# Fitting a minibinder to a helical patch of phosphoenolpyruvate protein kinase

The site on this alphaproteobacterial phosphoenolpyruvate protein kinase poses a mixed chemical problem. Its helices present leucines, valines and aromatic rings, interspersed with asparagines, serine and lysines. A binder has to cover the greasy surface while accommodating the polar groups. All structures and binding outcomes here are computed, and none has been measured.

Target sequence: MAGLLNHMLSRPVVTGAIKVSLFVGTCLNAINQGSALWHGAGVEWGKVLLNYTVPYLVASYSAAKARKALER

Starting binder: SSEEFVKLLDEKLENNPAGMIEFTVLLTGVGSNKEEVEKFYESQLDSLEKIISILKDIGSPEDLIAVVETQYESLEAFFESFKKNQ

Backbone model:
């Protein structure tokens, strides 16, 4: 009935994934882009974006898969 | 129909979840081929390991460390999936 994509887009999964993304993504950017961001030079903006996007996808997929498994 | 399309997306996500990450890396221009996507995974896993080490060294709450450890383990699984689908 509800597929994996539906669970990934559900409010509790999205909310949790946003929180994880903000925490992990900020840590990643601080480590990897921190000097560039602080000085405002040499920032790799694609990597800055990925450092939030990838943790979001990982967290949302994992939570959605767990929720889908519990429905069985 | 749109239901059939969603079902196909569900099947792709179930069988190859790493495709989402690969697509995103390619879309952002961070990587342009499989070798550069592999390099992205390796760099991200290394960075997550460093974050875990730092959090432990400064005595962070176990809940925060667990969030990052879960991210590491999950990304590692995505990386294995990516390598198997090559």

The binder has 86 residues, and four helices meet the target. Each step makes one or two swaps in the best design so far and is judged against it.

## Aspartate 10 to glutamate, phenylalanine 78 to methionine

This form is predicted to perform worse than the starting design. In binder helix 1, Asp10 hydrogen-bonds to the backbone of target Leu4 and Leu5. The longer glutamate touches target Gly3 and Leu5 but loses those bonds. In helix 4, methionine keeps the phenylalanine's contacts with target Val58 and Tyr61. The lost bonds are a plausible cause, though either swap could contribute.

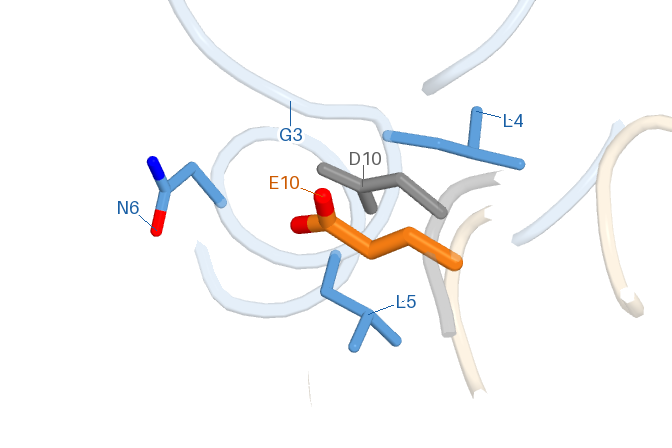
Binder aspartate 10 to glutamate beside target Gly3, Leu4, Leu5 and Asn6, with the old side chain gray, the new one orange and target residues blue. Each close-up shows one of several predicted models, with close polar atoms joined by dashes; the text counts only contacts that most of the models share.

## Glutamine 44 to methionine, isoleucine 51 to valine

Binding probably persists unchanged with these helix 3 swaps. Methionine trades a hydrogen bond to target Asn51 for packing against Asn51 and Val54. The smaller valine keeps target Cys27 and Ile31 but no longer reaches Leu28. Gains and losses may cancel, and neither swap is kept.

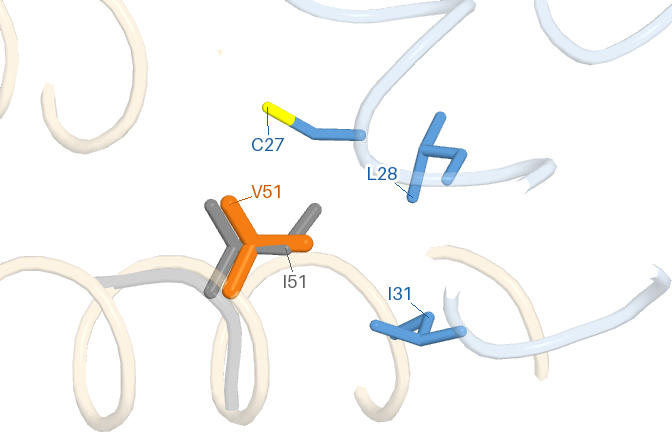
Binder isoleucine 51 to valine, with target Cys27, Leu28 and Ile31.

## Glutamate 14 to leucine

This swap makes the design a poorer binder in the prediction. Glu14, in binder helix 1, rests against target Leu4 and forms salt bridges with Lys65 and Lys68. Leucine preserves the packing but cannot pair with a lysine, which suggests that the charge matters.

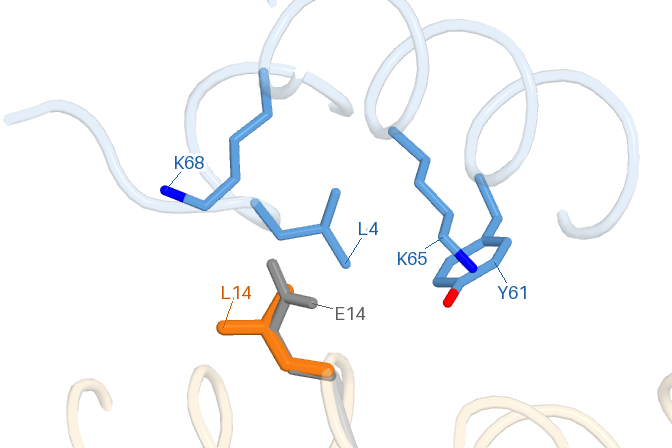
Binder glutamate 14 to leucine, with target Leu4, Tyr61, Lys65 and Lys68.

## Glutamate 14 to aspartate, valine 30 to methionine

Together these swaps confer diminished predicted binding. Aspartate retains the salt bridges but loses target Leu4. In a binder loop, Val30 lies against target Gly46, Lys47 and Leu50, whereas methionine only grazes Leu50. Binder Pro17 and Ile21 also lose their contacts. Keeping the charge appears insufficient when the packing loosens.

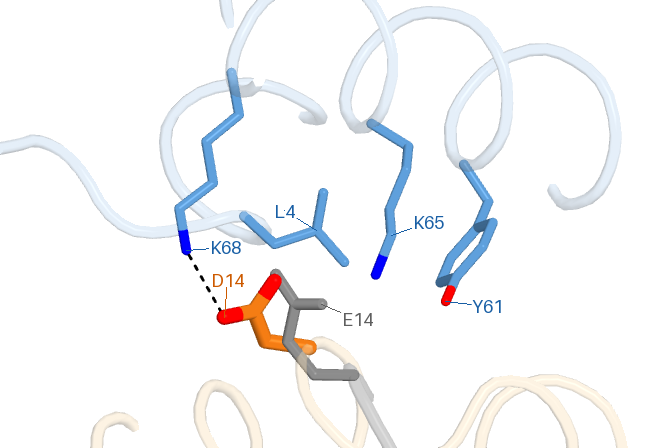
Binder glutamate 14 to aspartate, with target Leu4, Tyr61, Lys65 and Lys68.

## Leucine 13 to alanine, valine 67 to asparagine

The computed outcome is a large loss of binding. Alanine in helix 1 gives up the leucine's contact with target Leu5. In helix 4, polar asparagine finds no lasting partner where valine met target Val20. Uncovering greasy surface in separate places probably explains the loss, although each swap's share is unknown.

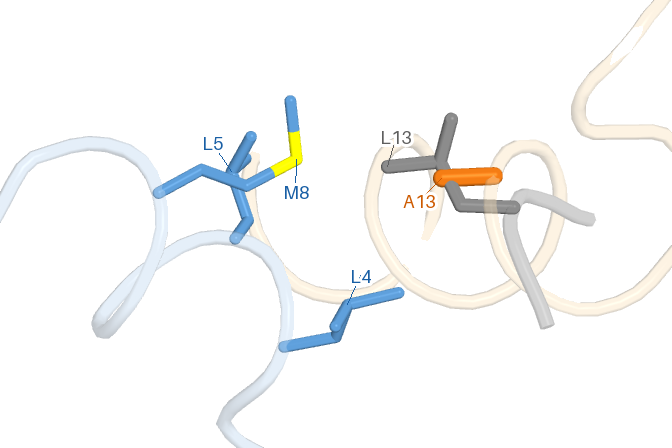
Binder leucine 13 to alanine, with target Leu4, Leu5 and Met8.

## Aspartate 10 to lysine, proline 17 to glycine

This form is expected to perform worse than the best design so far. Lysine lacks the carboxylate that accepts hydrogen bonds from the target backbone, and it only brushes target Leu5 and Asn6. Glycine in helix 2 gives up most of proline's contact with target Tyr61. Binder Leu13 also leaves target Leu5, so the whole corner seems to loosen.

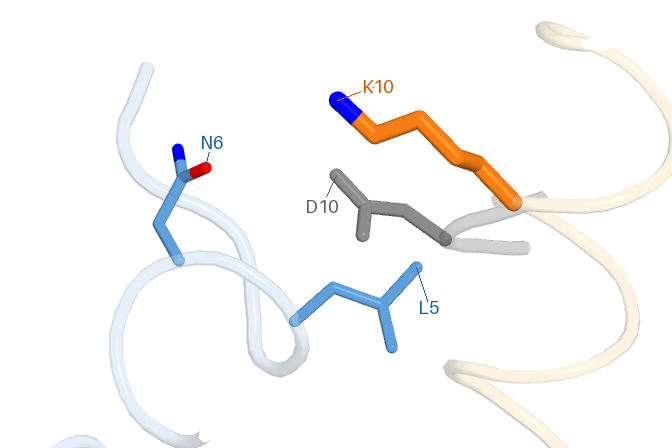
Binder aspartate 10 to lysine near target Leu5 and Asn6, with the old binder superimposed on the new pose.

## Glutamate 14 to leucine, isoleucine 51 to methionine

For this variant, binding probably deteriorates. Leucine again removes the salt bridges and now hardly reaches target Leu4. Methionine keeps target Cys27, Leu28 and Ile31 and adds Val24. Since the leucine swap is unfavorable alone, methionine need not be at fault.

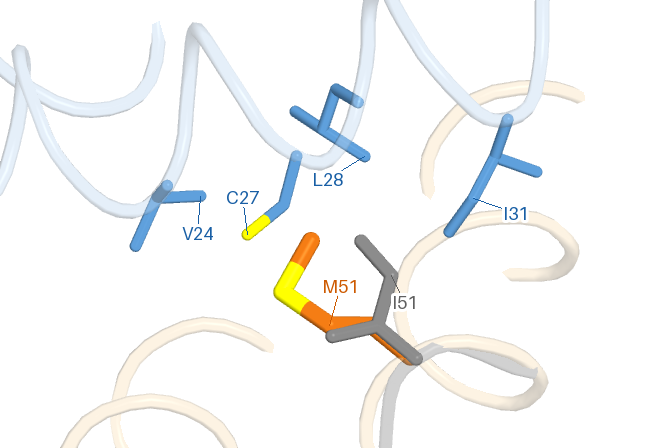
Binder isoleucine 51 to methionine, with target Val24, Cys27, Leu28 and Ile31.

## Leucine 64 to phenylalanine

The swap yields an equivalent predicted binder and is not adopted. Both side chains reach from helix 4 to target Phe23, which binder Val67 now touches too. Setting one aromatic ring beside another brings no evident advantage.

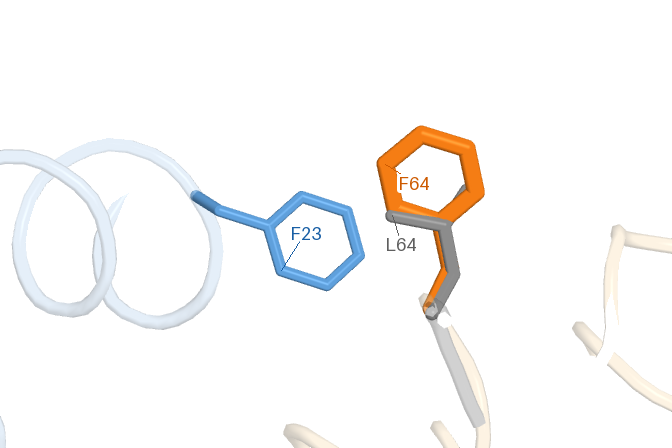
Binder leucine 64 to phenylalanine, with target Phe23.

## Valine 25 to phenylalanine

This swap confers weaker modelled binding. Both residues sit in helix 2 against target Leu50, so the contacts do not explain the result. The ring may simply be too bulky here.

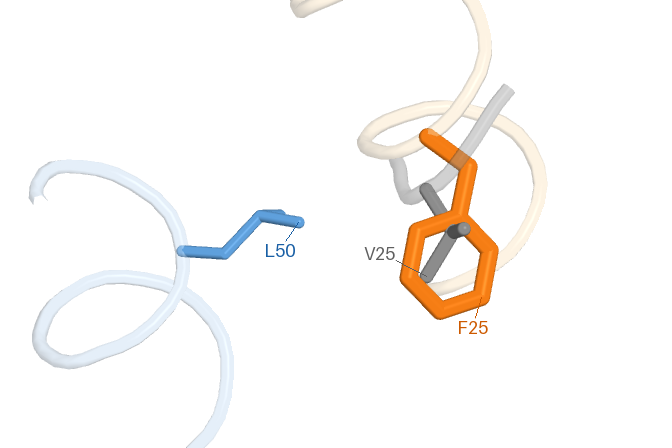
Binder valine 25 to phenylalanine, with target Leu50.

## Glutamate 14 to proline, glutamine 71 to asparagine

The predicted outcome is a loss of binding. Proline removes the salt bridges and may distort helix 1. In helix 4, Gln71 spans target Val20, Val24, Pro55 and Val58 and hydrogen-bonds to the Pro55 backbone. The shorter asparagine keeps that bond but loses the valines. Either swap could be responsible.

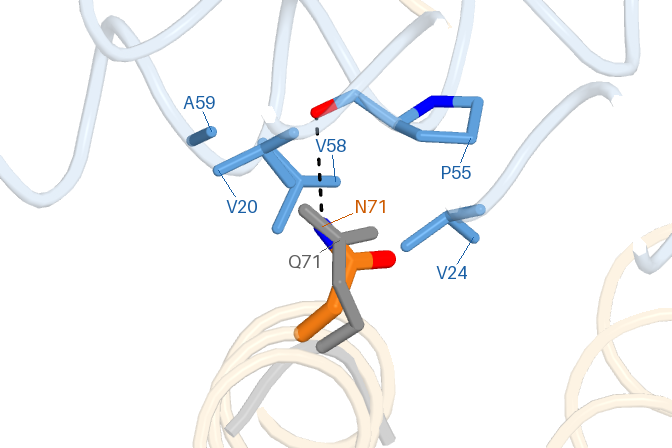
Binder glutamine 71 to asparagine, with target Val20, Val24, Pro55, Val58 and Ala59.

## Leucine 64 to alanine

The alanine form is predicted to perform on a par with the best design so far, which stays in place. Even this small side chain touches target Phe23, and binder Val67 again joins it. Size appears to matter little at this position.

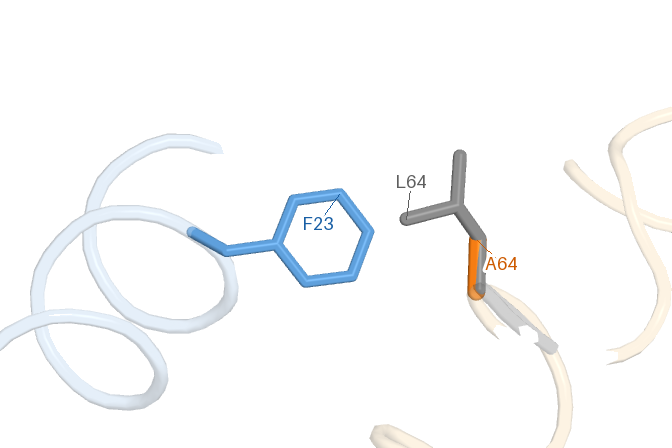
Binder leucine 64 to alanine, with target Phe23.

## Proline 17 to phenylalanine

With this swap, binding probably weakens. The ring keeps target Tyr61 and adds Met8 and Leu57, but binder Met20 loses Leu57 and Tyr61. Binder Asp10 also loses its bond to the target Leu4 backbone. The larger residue seems to displace a neighbor that already covers this surface.

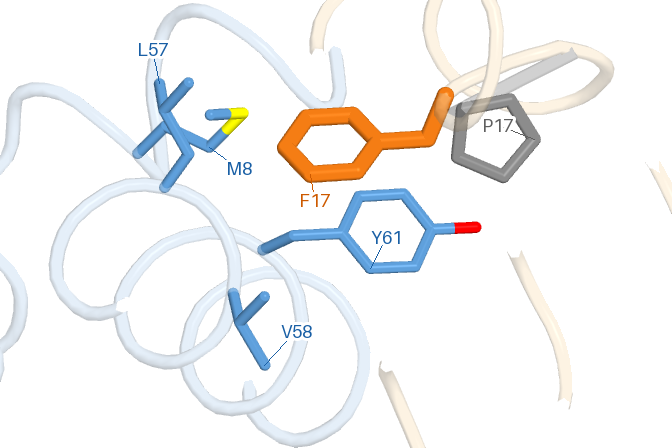
Binder proline 17 to phenylalanine, with target Met8, Leu57, Val58 and Tyr61.

## Leucine 48 to aspartate, phenylalanine 78 to isoleucine

These swaps make the design a far poorer predicted binder. Leu48 in helix 3 nestles against target Leu28, which aspartate scarcely touches. Isoleucine fails to hold the ring's contacts with target Val58 and Tyr61. A charge facing greasy surface and the loss of the ring could both be costly.

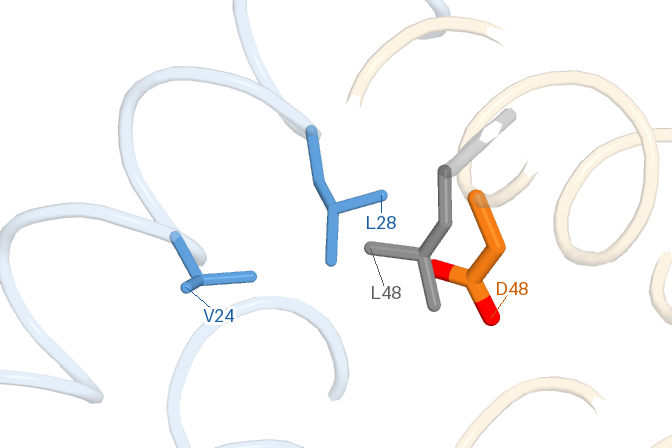
Binder leucine 48 to aspartate, with target Val24 and Leu28.

## Threonine 24 to alanine

This swap confers improved predicted binding and is carried forward. Threonine in helix 2 presses against target Leu50 and Thr53, while alanine makes only glancing contact. Binder Thr28 now reaches target Gly46. The smaller side chain may let the helix settle, and alanine favors helices more than threonine does. Less contact at one position can therefore accompany a better prediction.

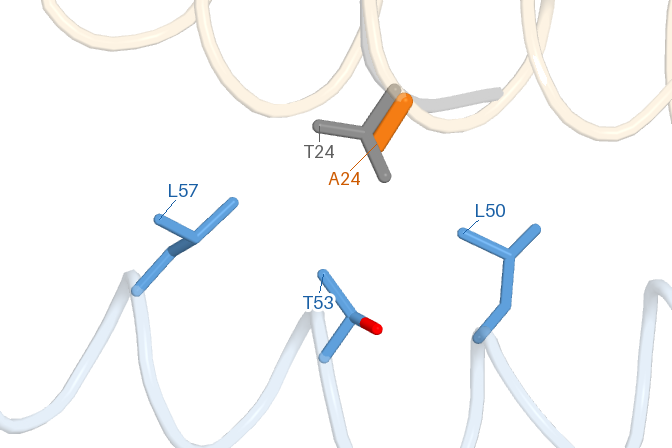
Binder threonine 24 to alanine, with target Leu50, Thr53 and Leu57.

## Glutamine 71 to leucine

The computed outcome is a loss of binding against the Ala24 design. Leucine keeps target Val24, Pro55 and Val58 but loses Val20 and the backbone hydrogen bond. Elsewhere, the binder lets go of target Lys65, and its Leu48 and Val67 lose their contacts. Despite the greasy surroundings, a slender side chain with a polar tip may fit better.

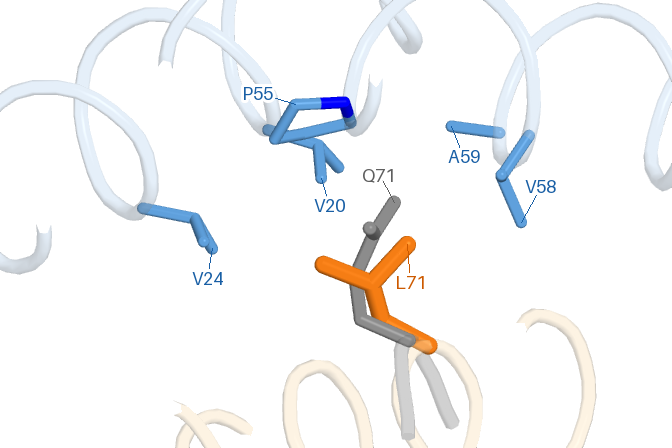
Binder glutamine 71 to leucine, with target Val20, Val24, Pro55, Val58 and Ala59.

## Serine 47 to aspartate, serine 74 to aspartate

For this variant, binding probably improves, and both swaps join Ala24 in the best design so far. Asp47 in helix 3 keeps serine's hydrogen bond to target Asn32 and adds packing against Ile31. Asp74 in helix 4 likewise keeps the bond to target Ser62 and adds Val58. Binder Gln44 gains target Leu28 and a hydrogen bond to Lys47, while binder Glu14 loses its bridge to Lys65. Added packing with preserved bonds may explain the gain, but neither swap can be credited alone.

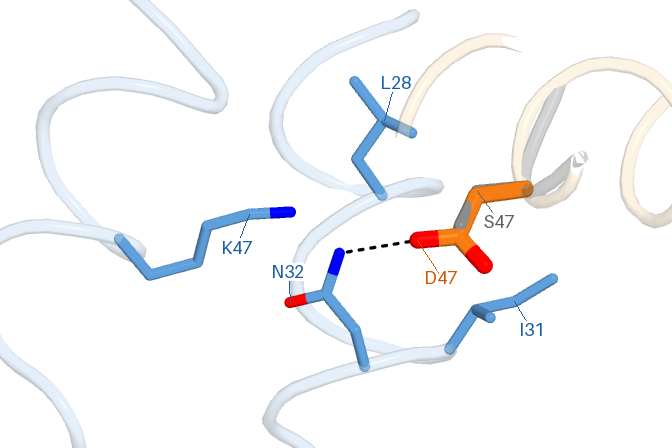
Binder serine 47 to aspartate, with target Leu28, Ile31, Asn32 and Lys47.

## Leucine 64 to tyrosine, glutamine 71 to glutamate

This pair leaves an equivalent predicted binder and is not kept. Tyrosine lies against target Phe23, as leucine does. Glutamate retains target Pro55 and Val58 but loses Val20, Val24 and the backbone hydrogen bond. That bond may thus be dispensable, unless tyrosine compensates.

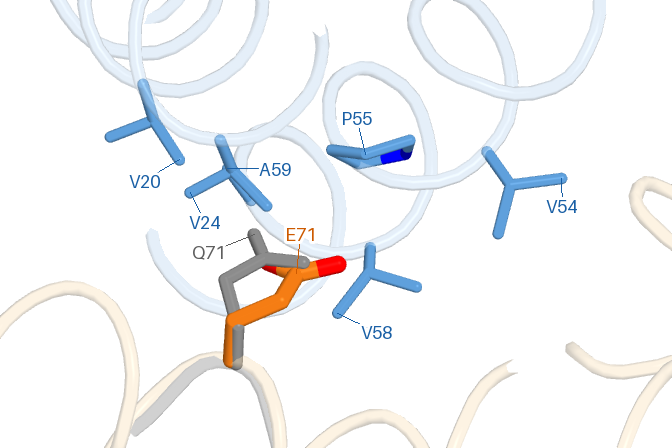
Binder glutamine 71 to glutamate, with target Val20, Val24, Val54, Pro55, Val58 and Ala59.

## What this target wants from a binder

The best design overall carries threonine 24 to alanine, serine 47 to aspartate and serine 74 to aspartate. It is predicted to bind far better than the start, with a confidently modelled interface.

Final binder: SSEEFVKLLDEKLENNPAGMIEFAVLLTGVGSNKEEVEKFYESQLDDLEKIISILKDIGSPEDLIAVVETQYEDLEAFFESFKKNQ

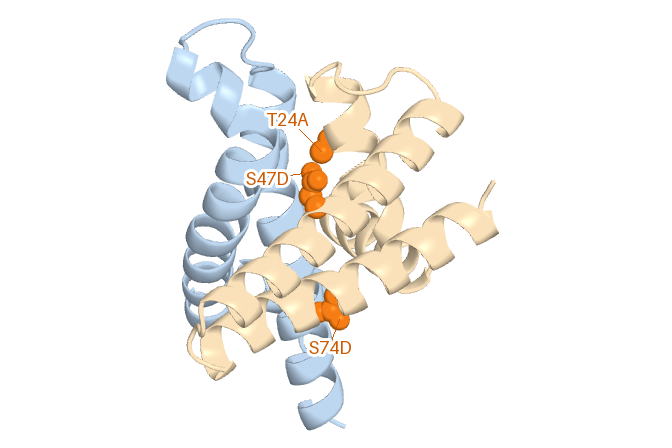
The final complex, with the target pale blue, the binder pale orange and the side chains that differ from the start shown as orange spheres.

The predictions favor keeping a broad hydrophobic face: binder Leu13 on target Leu5, Val30 on Leu50, Leu48 on Leu28, Val67 on Val20, and Phe78 on Val58 and Tyr61. This evidence comes from paired swaps, so individual contributions remain uncertain. Binder Met20, never swapped, covers target Met8, Leu57 and Tyr61. Helix 2 does best with compact residues: proline at 17, alanine at 24 and valine at 25. Binder position 64 tolerates small and large side chains.

Among polar residues, the predictions favor binder Asp10 at the backbone of target Leu4 and Leu5, Glu14 near target Lys68, and the pair Asp47 and Asp74 facing target Asn32 and Ser62. Binder position 71 seems to suit a long polar side chain such as glutamine.

They argue against phenylalanine at binder positions 17 and 25, leucine at 14 and 71, and combinations that shrink the hydrophobic contacts or replace them with polar groups.